Side-chain swaps in a nanobody against a winged helix-turn-helix protein

The target was a winged helix-turn-helix domain-containing protein from Corynebacterium.

Target sequence: MLLHISRDHPTPIPAQIAAGIRDAVATGALSPNDAIPSTRSLAEQLGVSRGSVVTAYDQLEGEGYLLTSQGAPTRIHPD

Starting nanobody, numbered sequentially along its chain: QVQLQESGGGLVQAGGSLRLSCAASGQTSSLATMGWFRQAPGKEREFVALIWLADGSTYYADSVQGRFTISRDNAETTVYLQMNSLKPEDTAVYYCAASTNVFAHRPGEFDYWGQGTQVTVSS

Computed backbone of the complex, before any changes:
């Protein structure tokens, strides 16, 4: 799966990242318990600030899409 | 284009250790992830371990957690799998894989594969 980010779009970068991951979960491109990249790794691949990815991951965790734990990769929440 | 070459397979007694190596060559600057998969006779290829190349973070299958360690040589695009406390159930052909996609997790999501190296663990 690939995330696409547009800097010319009115939607802020963090919201675009969060929406892309939400859509991937909804379509089954990301499944429950899938490990997802660190914020640093995703920021490098997308060419965006790490802060934008941190913001998106925080939002997704608050919405119940992501599960974080110390010393382990972030995962798609099991439900 | 990326070429992957595994080495280090062999025969080992249960409880023993092996270290696999995977050397990547070619257009390696585009790679985001590298990892190891294995395939036992009559079974599907299954995930073993993954490393994200940007920051060296790692992820393991539950069946190998605590026994296997994936690592890399920062000076070259070479990835290692240290396999400790080996069990007969670890017997398989081990494949190195690489992807340009940081989300790659399942075999169909990896773009490049090695030829495989046999690991046989005797009881």
């Amino acid at each position: 799966m690939l995330l696409h980010i547009s800097r010319d779009h009115p939607t802020p970068i963090p919201a675009q990242i969060a929406a892309g991951i939400r859509d991937a979960v909804a379509t089954g491109a990301l499944s429950p318990n899938d490990a997802i990249p660190s914020t640093r790794s995703l920021a490098e691949q997308l060419g965006v600030s790490r802060g934008s990815v941190v913001t998106a991951y925080d939002q997704l965790e608050g919405e119940g899409y992501l599960l974080t734990s110390q010393g382990a990769p972030t995962r798609i929440h099991p439900d | 284009q990326v070429q992957l070459q595994e080495s280090g397979g062999g025969l080992v007694q249960a409880g023993g250790s092996l270290r696999l190596s995977c050397a990547a060559s070619g257009q390696t600057s585009s790679l985001a992830t590298m990892g190891w998969f294995r395939q036992a006779p009559g079974k599907e290829r299954e995930f073993v371990a993954l490393i994200w190349l940007a920051d060296g973070s790692t992820y393991y299958a539950d069946s190998v957690q605590g026994r296997f360690t994936i690592s890399r040589d920062n000076a070259e695009t070479t990835v290692y799998l240290q396999m400790n406390s080996l069990k007969p159930e670890d017997t398989a052909v081990y494949y190195c894989a690489a992807s340009t996609n940081v989300f790659a997790h399942r075999p169909g999501e990896f773009d490049y594969w090695g030829q495989g190296t046999q690991v046989t663990v005797s009881s």

All structures and binding outcomes described here were predicted by computation, and none came from an assay.

The first trial made the swaps Y59W and F103A in the binder. Y59, in CDR2, lay against the target's A35, P73 and R75 and hydrogen-bonded to R75, while F103, in CDR3, nestled among the target's M1, L3, L30, I36, P37 and L42. Scored against the target, the variant showed a large predicted loss in affinity. No reliable pose emerged. Alanine probably left the hydrophobic patch uncovered, although the bulkier tryptophan may also have interfered.

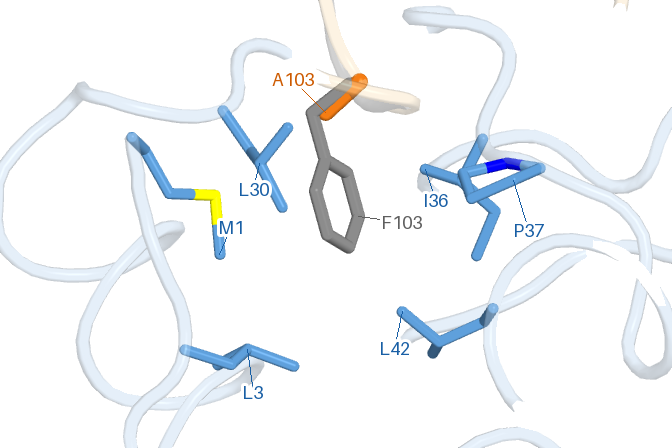
F103A overlaid on the earlier pose by target L3, L30, I36 and L42, with the old side chain gray, the new one orange and target residues blue. The close-ups each come from a single predicted structure, whose polar contacts are dashed; the text follows the consensus of the predictions, so the two can differ.

The second trial paired Y59H with V102I, again from the starting design. V102, in CDR3, touched the target's P37 and Q45 and made a backbone hydrogen bond to Q45. The modelled interaction gained strength, and this variant became the running best. H59 kept the target's A35 and P73 but released R75. I102 added S41 and L42 while losing the backbone bond, and the binder's H105 gained a hydrogen bond to the target's A35 backbone. Neither swap could be credited alone.

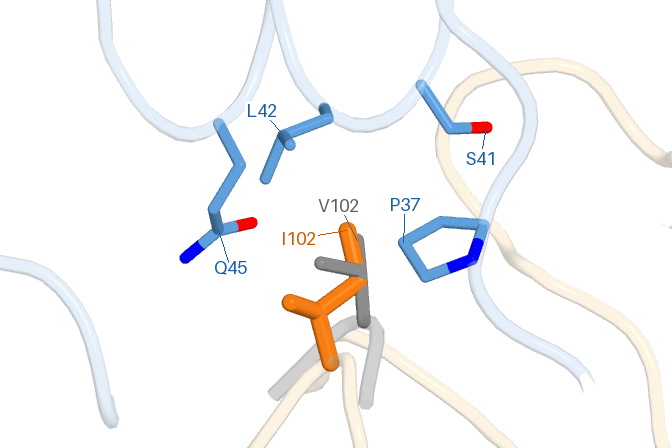
V102I beside target P37, S41, L42 and Q45.

Next came D55L and I102T. D55, in CDR2, hydrogen-bonded to the target's S38 and S41 and lay against R40, while I102 covered P37, S41, L42 and Q45. For this binder, the swaps were predicted to hinder binding severely. The complex could not be modelled with confidence. Leucine cannot hydrogen-bond to the serines, and threonine brings a hydroxyl to a partly nonpolar site, so either could have been responsible.

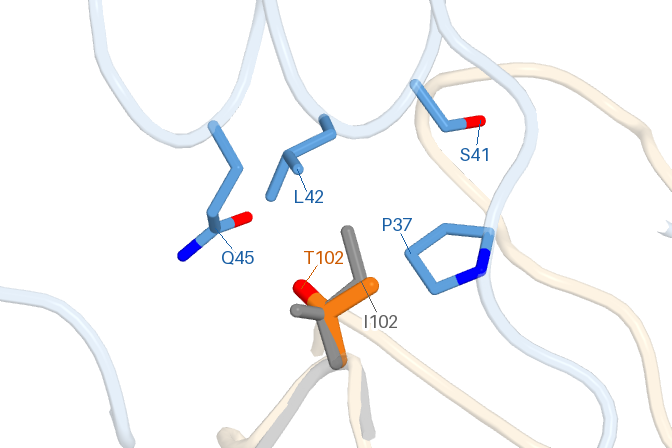
I102T overlaid on the earlier pose by target P37, S41, L42 and Q45.

The fourth trial changed neighbors in CDR2 with A54V and D55G. A54 rested against the target's S41 and E44, beside D55 and its bonds to the serines. Carrying both, the binder was greatly impaired in predicted binding relative to the running best. It found no dependable pose. Glycine removed the hydrogen-bonding carboxylate, and the branched valine may have crowded the target's helix.

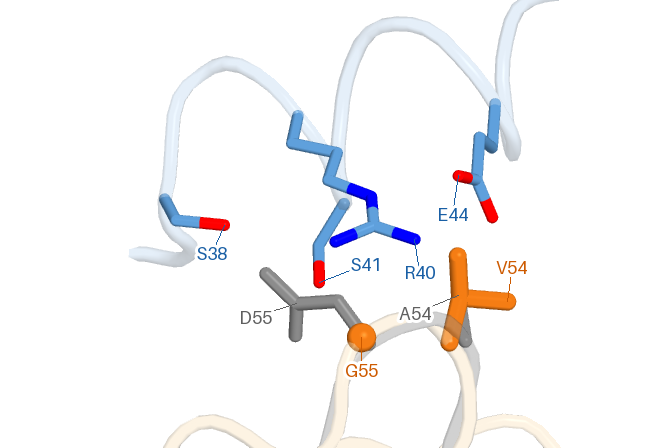
A54V and D55G overlaid on the earlier pose by target S38, R40, S41 and E44.

The fifth trial introduced I102Q and R106N. I102 sat by the target's P37 and L42, and R106, in CDR3, formed a salt bridge with the target's D34 and a hydrogen bond to S31. The computed result was a large loss in affinity. Its placement on the target was uncertain. A polar amide replaced a hydrophobic contact and a short, neutral residue replaced a charged one, both plausible costs.

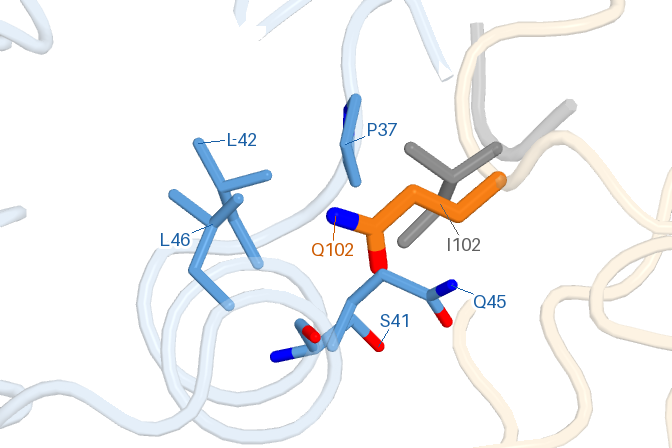
I102Q overlaid on the earlier pose by target P37, L42, Q45 and L46.

The sixth trial combined S57G with F103L. S57, in CDR2, only grazed the target's S38, whereas F103 spanned L3, L30, I36, P37 and L42. The predicted interaction lost strength against the running best. G57 made no lasting contact and L103 reached only L30 and P37, although the binder's N101 now met the target's L2. Leucine was probably too small to stand in for the ring.

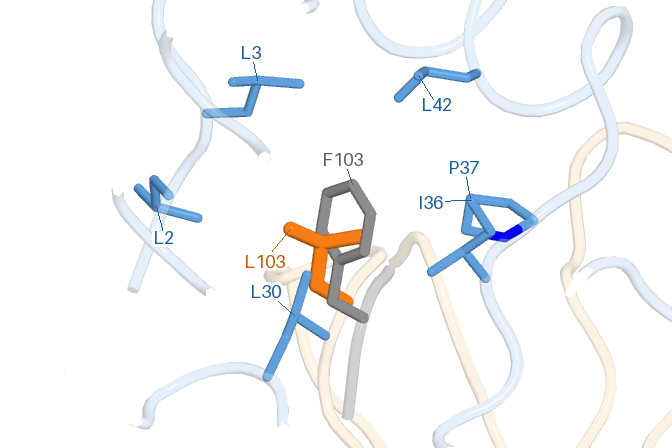
F103L among target L2, L3, L30, I36, P37 and L42.

The seventh trial made N101D and H105L, both in CDR3. N101 brushed the target's L2, and H105 lay against D34 and A35, hydrogen-bonding to the A35 backbone. Together the swaps were predicted to help binding greatly, and both entered the running best. D101 leaned on the target's M1 and bonded to its backbone. L105 stayed against D34 and A35 without the hydrogen bond, and the binder's R106 lost its bond to S31. A carboxylate accepts backbone hydrogen bonds well and may have anchored the loop, but leucine's share could not be separated.

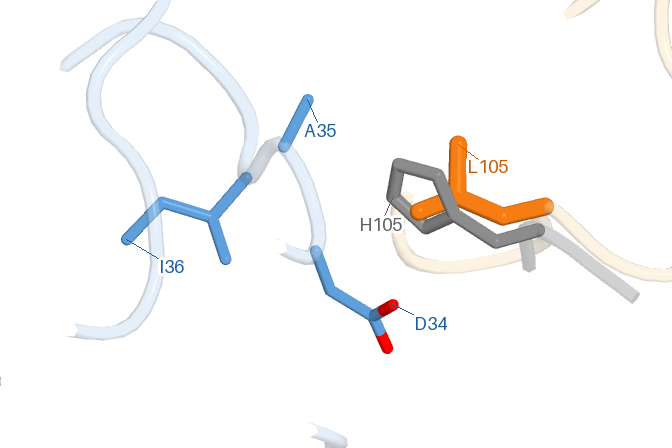
H105L beside target D34, A35 and I36.

The eighth trial applied D101G and R106I, at the residues that held the target's M1 backbone and D34, respectively. Relative to the running best, the binder was severely impaired in modelled binding. No trustworthy pose was found. Neither new side chain can make a polar bond, so the loop probably lost anchors on both sides of the binder's F103.

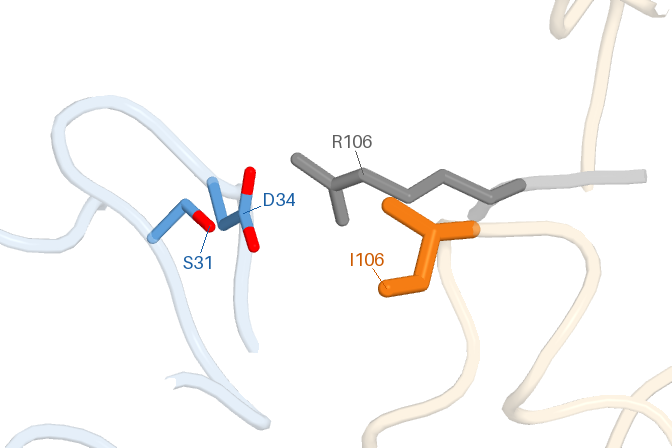
R106I near target S31 and D34.

In the ninth trial, A54S accompanied D101G. A54 touched the target's S41, and D101 was bonded to the M1 backbone. Scored against the target, the variant showed a predicted loss in affinity. S54 hydrogen-bonded to the target's E44, but G101 made no persistent contact. The new bond may have been too little to repay the loss of the aspartate.

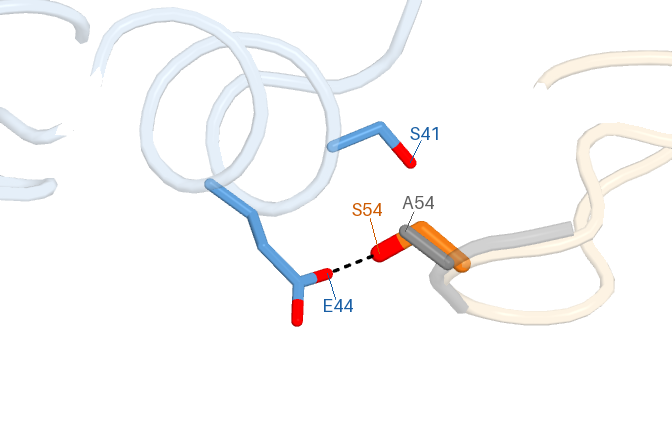
A54S beside target S41 and E44.

The tenth trial brought in D55Y and R106T. D55 bonded to the target's S38 and S41, and R106 paired with D34. The computed interaction was weaker than that of the running best. The binder adopted a different pose, with Y55 against the target's P14, A15, T55 and Q59 and T106 without a stable partner. Removing polar anchors from both loops probably left too little to specify the original site.

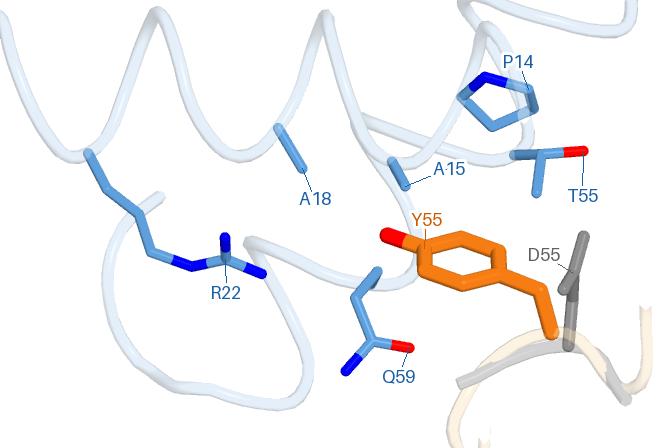
D55Y by target P14, A15, T55 and Q59, with the old binder overlaid on the new pose.

The eleventh trial tested D101N and R106Y, replacing the charged partners of the target's M1 backbone and D34. For this binder, the swaps were predicted to hinder binding greatly. N101 held no regular contact, while Y106 lay against D34 and hydrogen-bonded to it. Neutral groups seemed to be poor substitutes at one or both sites, even with a hydrogen bond available.

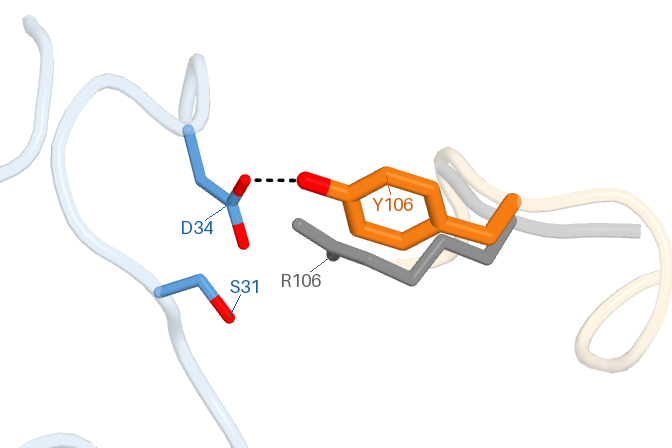
R106Y near target S31 and D34.

The twelfth trial joined I102R to R106K. I102 lay by the target's P37, S41, L42 and Q45, and R106 bridged to D34. Carrying these swaps, the binder was far poorer in predicted binding than the running best. Its pose could not be assigned reliably. Lysine preserved the positive charge, so the likelier difficulty was a long, charged arginine in the compact site at position 102.

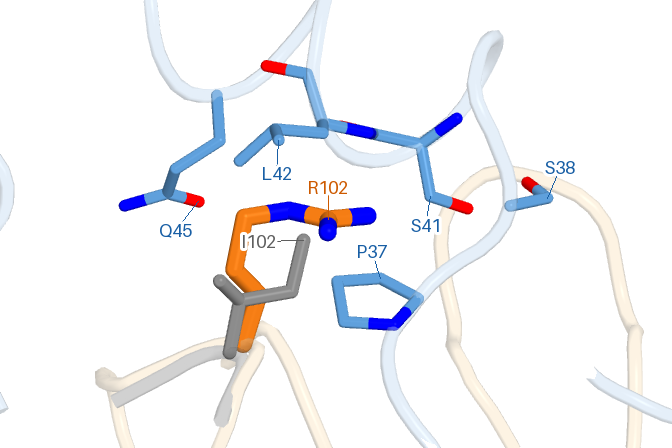
I102R overlaid on the earlier pose by target P37, S41, L42 and Q45.

The thirteenth trial used L105F and R106Y. L105 rested on the target's D34 and A35, next to the R106 salt bridge. The calculation gave a large loss in affinity. It yielded no convincing pose. Adjacent aromatic rings may have crowded this target loop while leaving D34 without a countercharge.

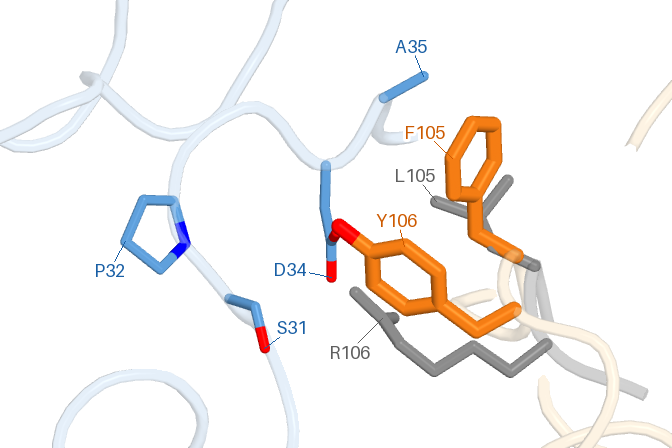
R106Y and L105F near target S31, P32, D34 and A35.

The fourteenth trial made D101Y and F103V. D101 bonded to the target's M1 backbone, and F103 covered the hydrophobic patch around L30 and I36. The modelled interaction lost much of its strength against the running best. No arrangement of the complex was well supported. Valine was probably too short for the patch, and tyrosine could not reproduce a compact carboxylate.

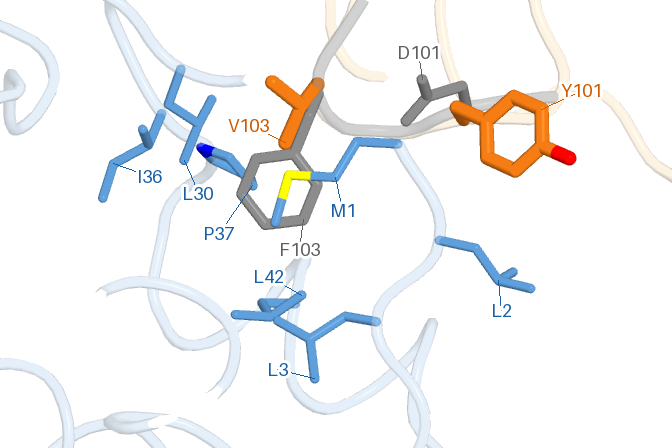
F103V and D101Y overlaid on the earlier pose by target M1, L3, L30, I36 and L42.

The fifteenth trial paired I102V with E109Q. I102 contacted the target's P37, S41, L42 and Q45, while E109, in CDR3, skimmed A29. The swaps were predicted to help binding, and both passed into the running best. V102 gave up L42 but regained its backbone bond to Q45, and Q109 still only skimmed A29. Elsewhere, the binder's T100 backbone bonded to the target's Q45, D101 bonded to the L2 backbone, and W52 met S41. The smaller valine may have let the loop seat better, though removing the charge at position 109 could also have contributed.

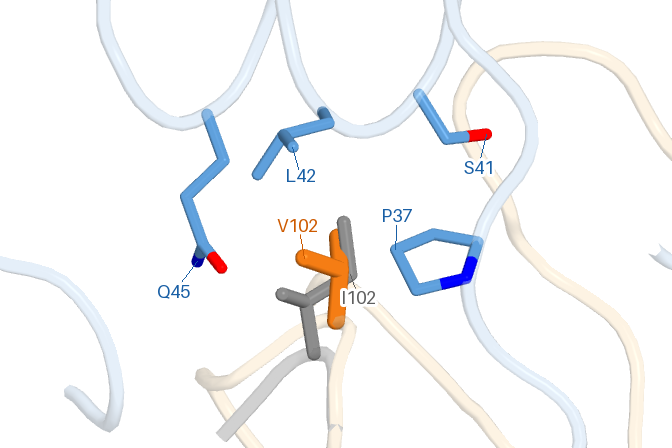
I102V beside target P37, S41, L42 and Q45.

The sixteenth trial combined V102I with R106K. V102 touched the target's P37 and S41 and bonded to Q45, and R106 paired with D34. Relative to the running best, the binder was impaired in predicted binding. K106 kept the salt bridge and added a bond to the target's S31. I102 reached L42, but the backbone bonds to Q45 from binder positions 100 and 102 vanished. The binder's W52 left S41, and D101 shifted from the target's L2 to M1. This reversal suggested that valine suited the loop better, although lysine's effect was not isolated.

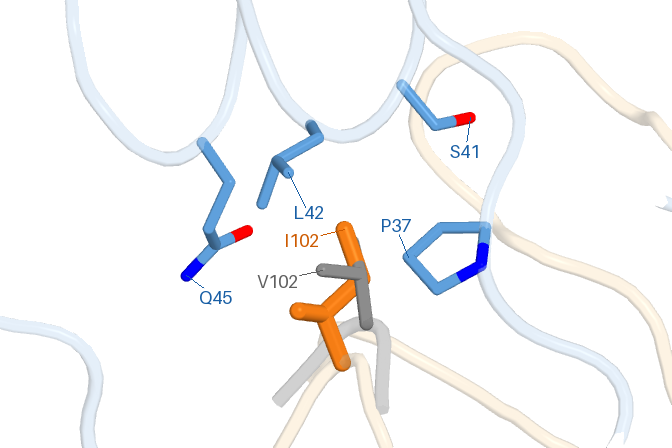
V102I among target P37, S41, L42 and Q45.

The seventeenth trial introduced F103M and R106S. F103 touched the target's L2, L3, L30, I36, P37 and L42, and R106 held D34. Scored against the target, the variant showed a large computed loss in affinity. M103 kept most of the patch but missed L42, S106 found no lasting partner, and the binder's A54 left the target's E44. The missing salt bridge and the thinner, more flexible methionine were both likely costs.

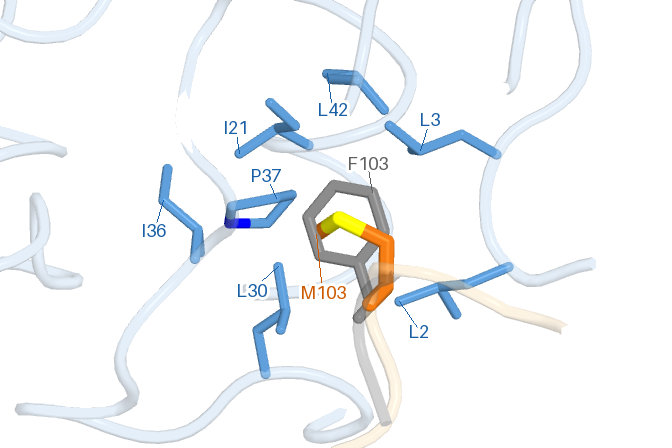
F103M among target L2, L3, L30, I36, P37 and L42.

The eighteenth trial made W52I and L105F. W52, in CDR2, spread across the target's I36, P37, S41 and P73, and L105 touched D34. The predicted interaction was far weaker than that of the running best. The pose was left unresolved. Isoleucine probably could not replace the broad indole face, and phenylalanine may again have been too bulky at position 105.

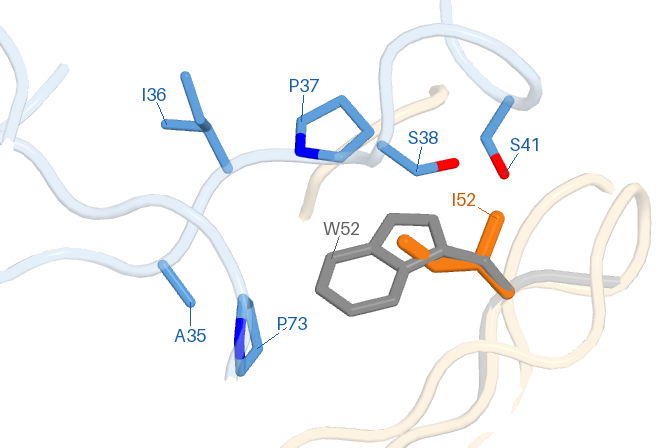
W52I overlaid on the earlier pose by target I36, P37, S41 and P73.

The nineteenth trial paired H59F with F103M. H59 lay against the target's A35 and P73, and F103 filled the hydrophobic patch. For this binder, the swaps were predicted to hinder binding severely. F59 added the target's R75, but M103 missed L3 and L42, and the binder's W52 and A54 lost S41 and E44, respectively. With the salt bridge residue unchanged, the result pointed toward methionine as a poor substitute, without clearing F59.

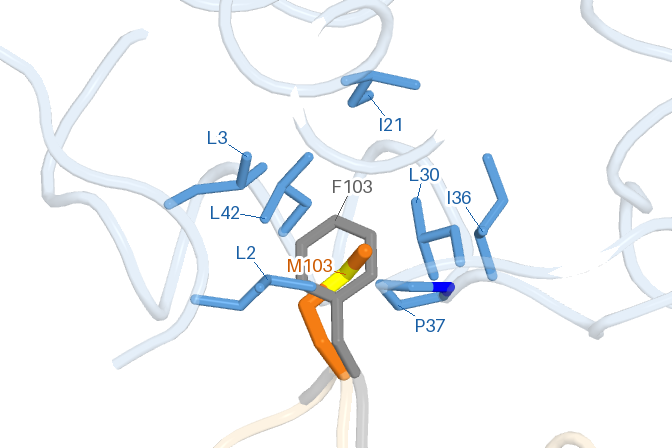
F103M beside target L2, L3, I21, L30, I36 and L42.

The best design overall was that of the fifteenth trial, carrying Y59H, N101D, H105L and E109Q, with position 102 back at valine. It had a confidently modelled interface and far better predicted binding than the start.

Final sequence: QVQLQESGGGLVQAGGSLRLSCAASGQTSSLATMGWFRQAPGKEREFVALIWLADGSTHYADSVQGRFTISRDNAETTVYLQMNSLKPEDTAVYYCAASTDVFALRPGQFDYWGQGTQVTVSS

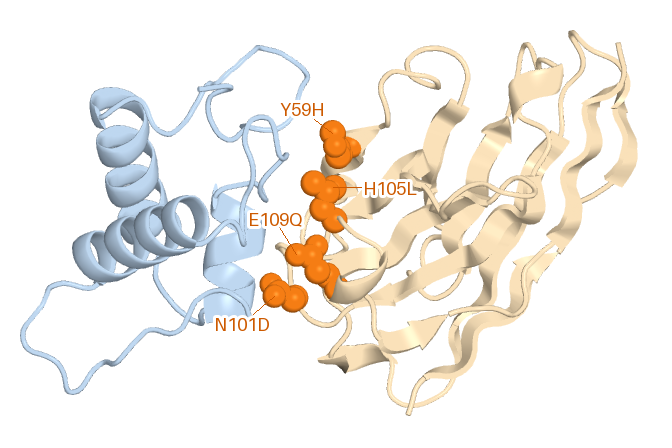
The final complex, with the target pale blue, the binder pale orange and side chains that differ from the start as orange spheres.

The predictions favored a hydrophobic center flanked by polar anchors, although paired swaps made each position's role an inference. At the center, they favored phenylalanine at binder position 103 against the target's L2, L3, L30, I36, P37 and L42, and tryptophan at 52 across I36, P37, S41 and P73. Position 102 suited a small hydrophobic residue, with valine apparently letting the loop's backbone bond to the target's Q45.

Around this center, the predictions favored aspartate at binder position 55 for the target's S38 and S41, aspartate at 101 for the backbone of M1 or L2, and arginine at 106 for D34. Alanine at 54, histidine at 59, leucine at 105 and glutamine at 109 completed the best design. They disfavored variants that replaced the central rings with aliphatic side chains, put polar or charged residues at 102, placed phenylalanine at 105, or removed the charge from any of the anchors.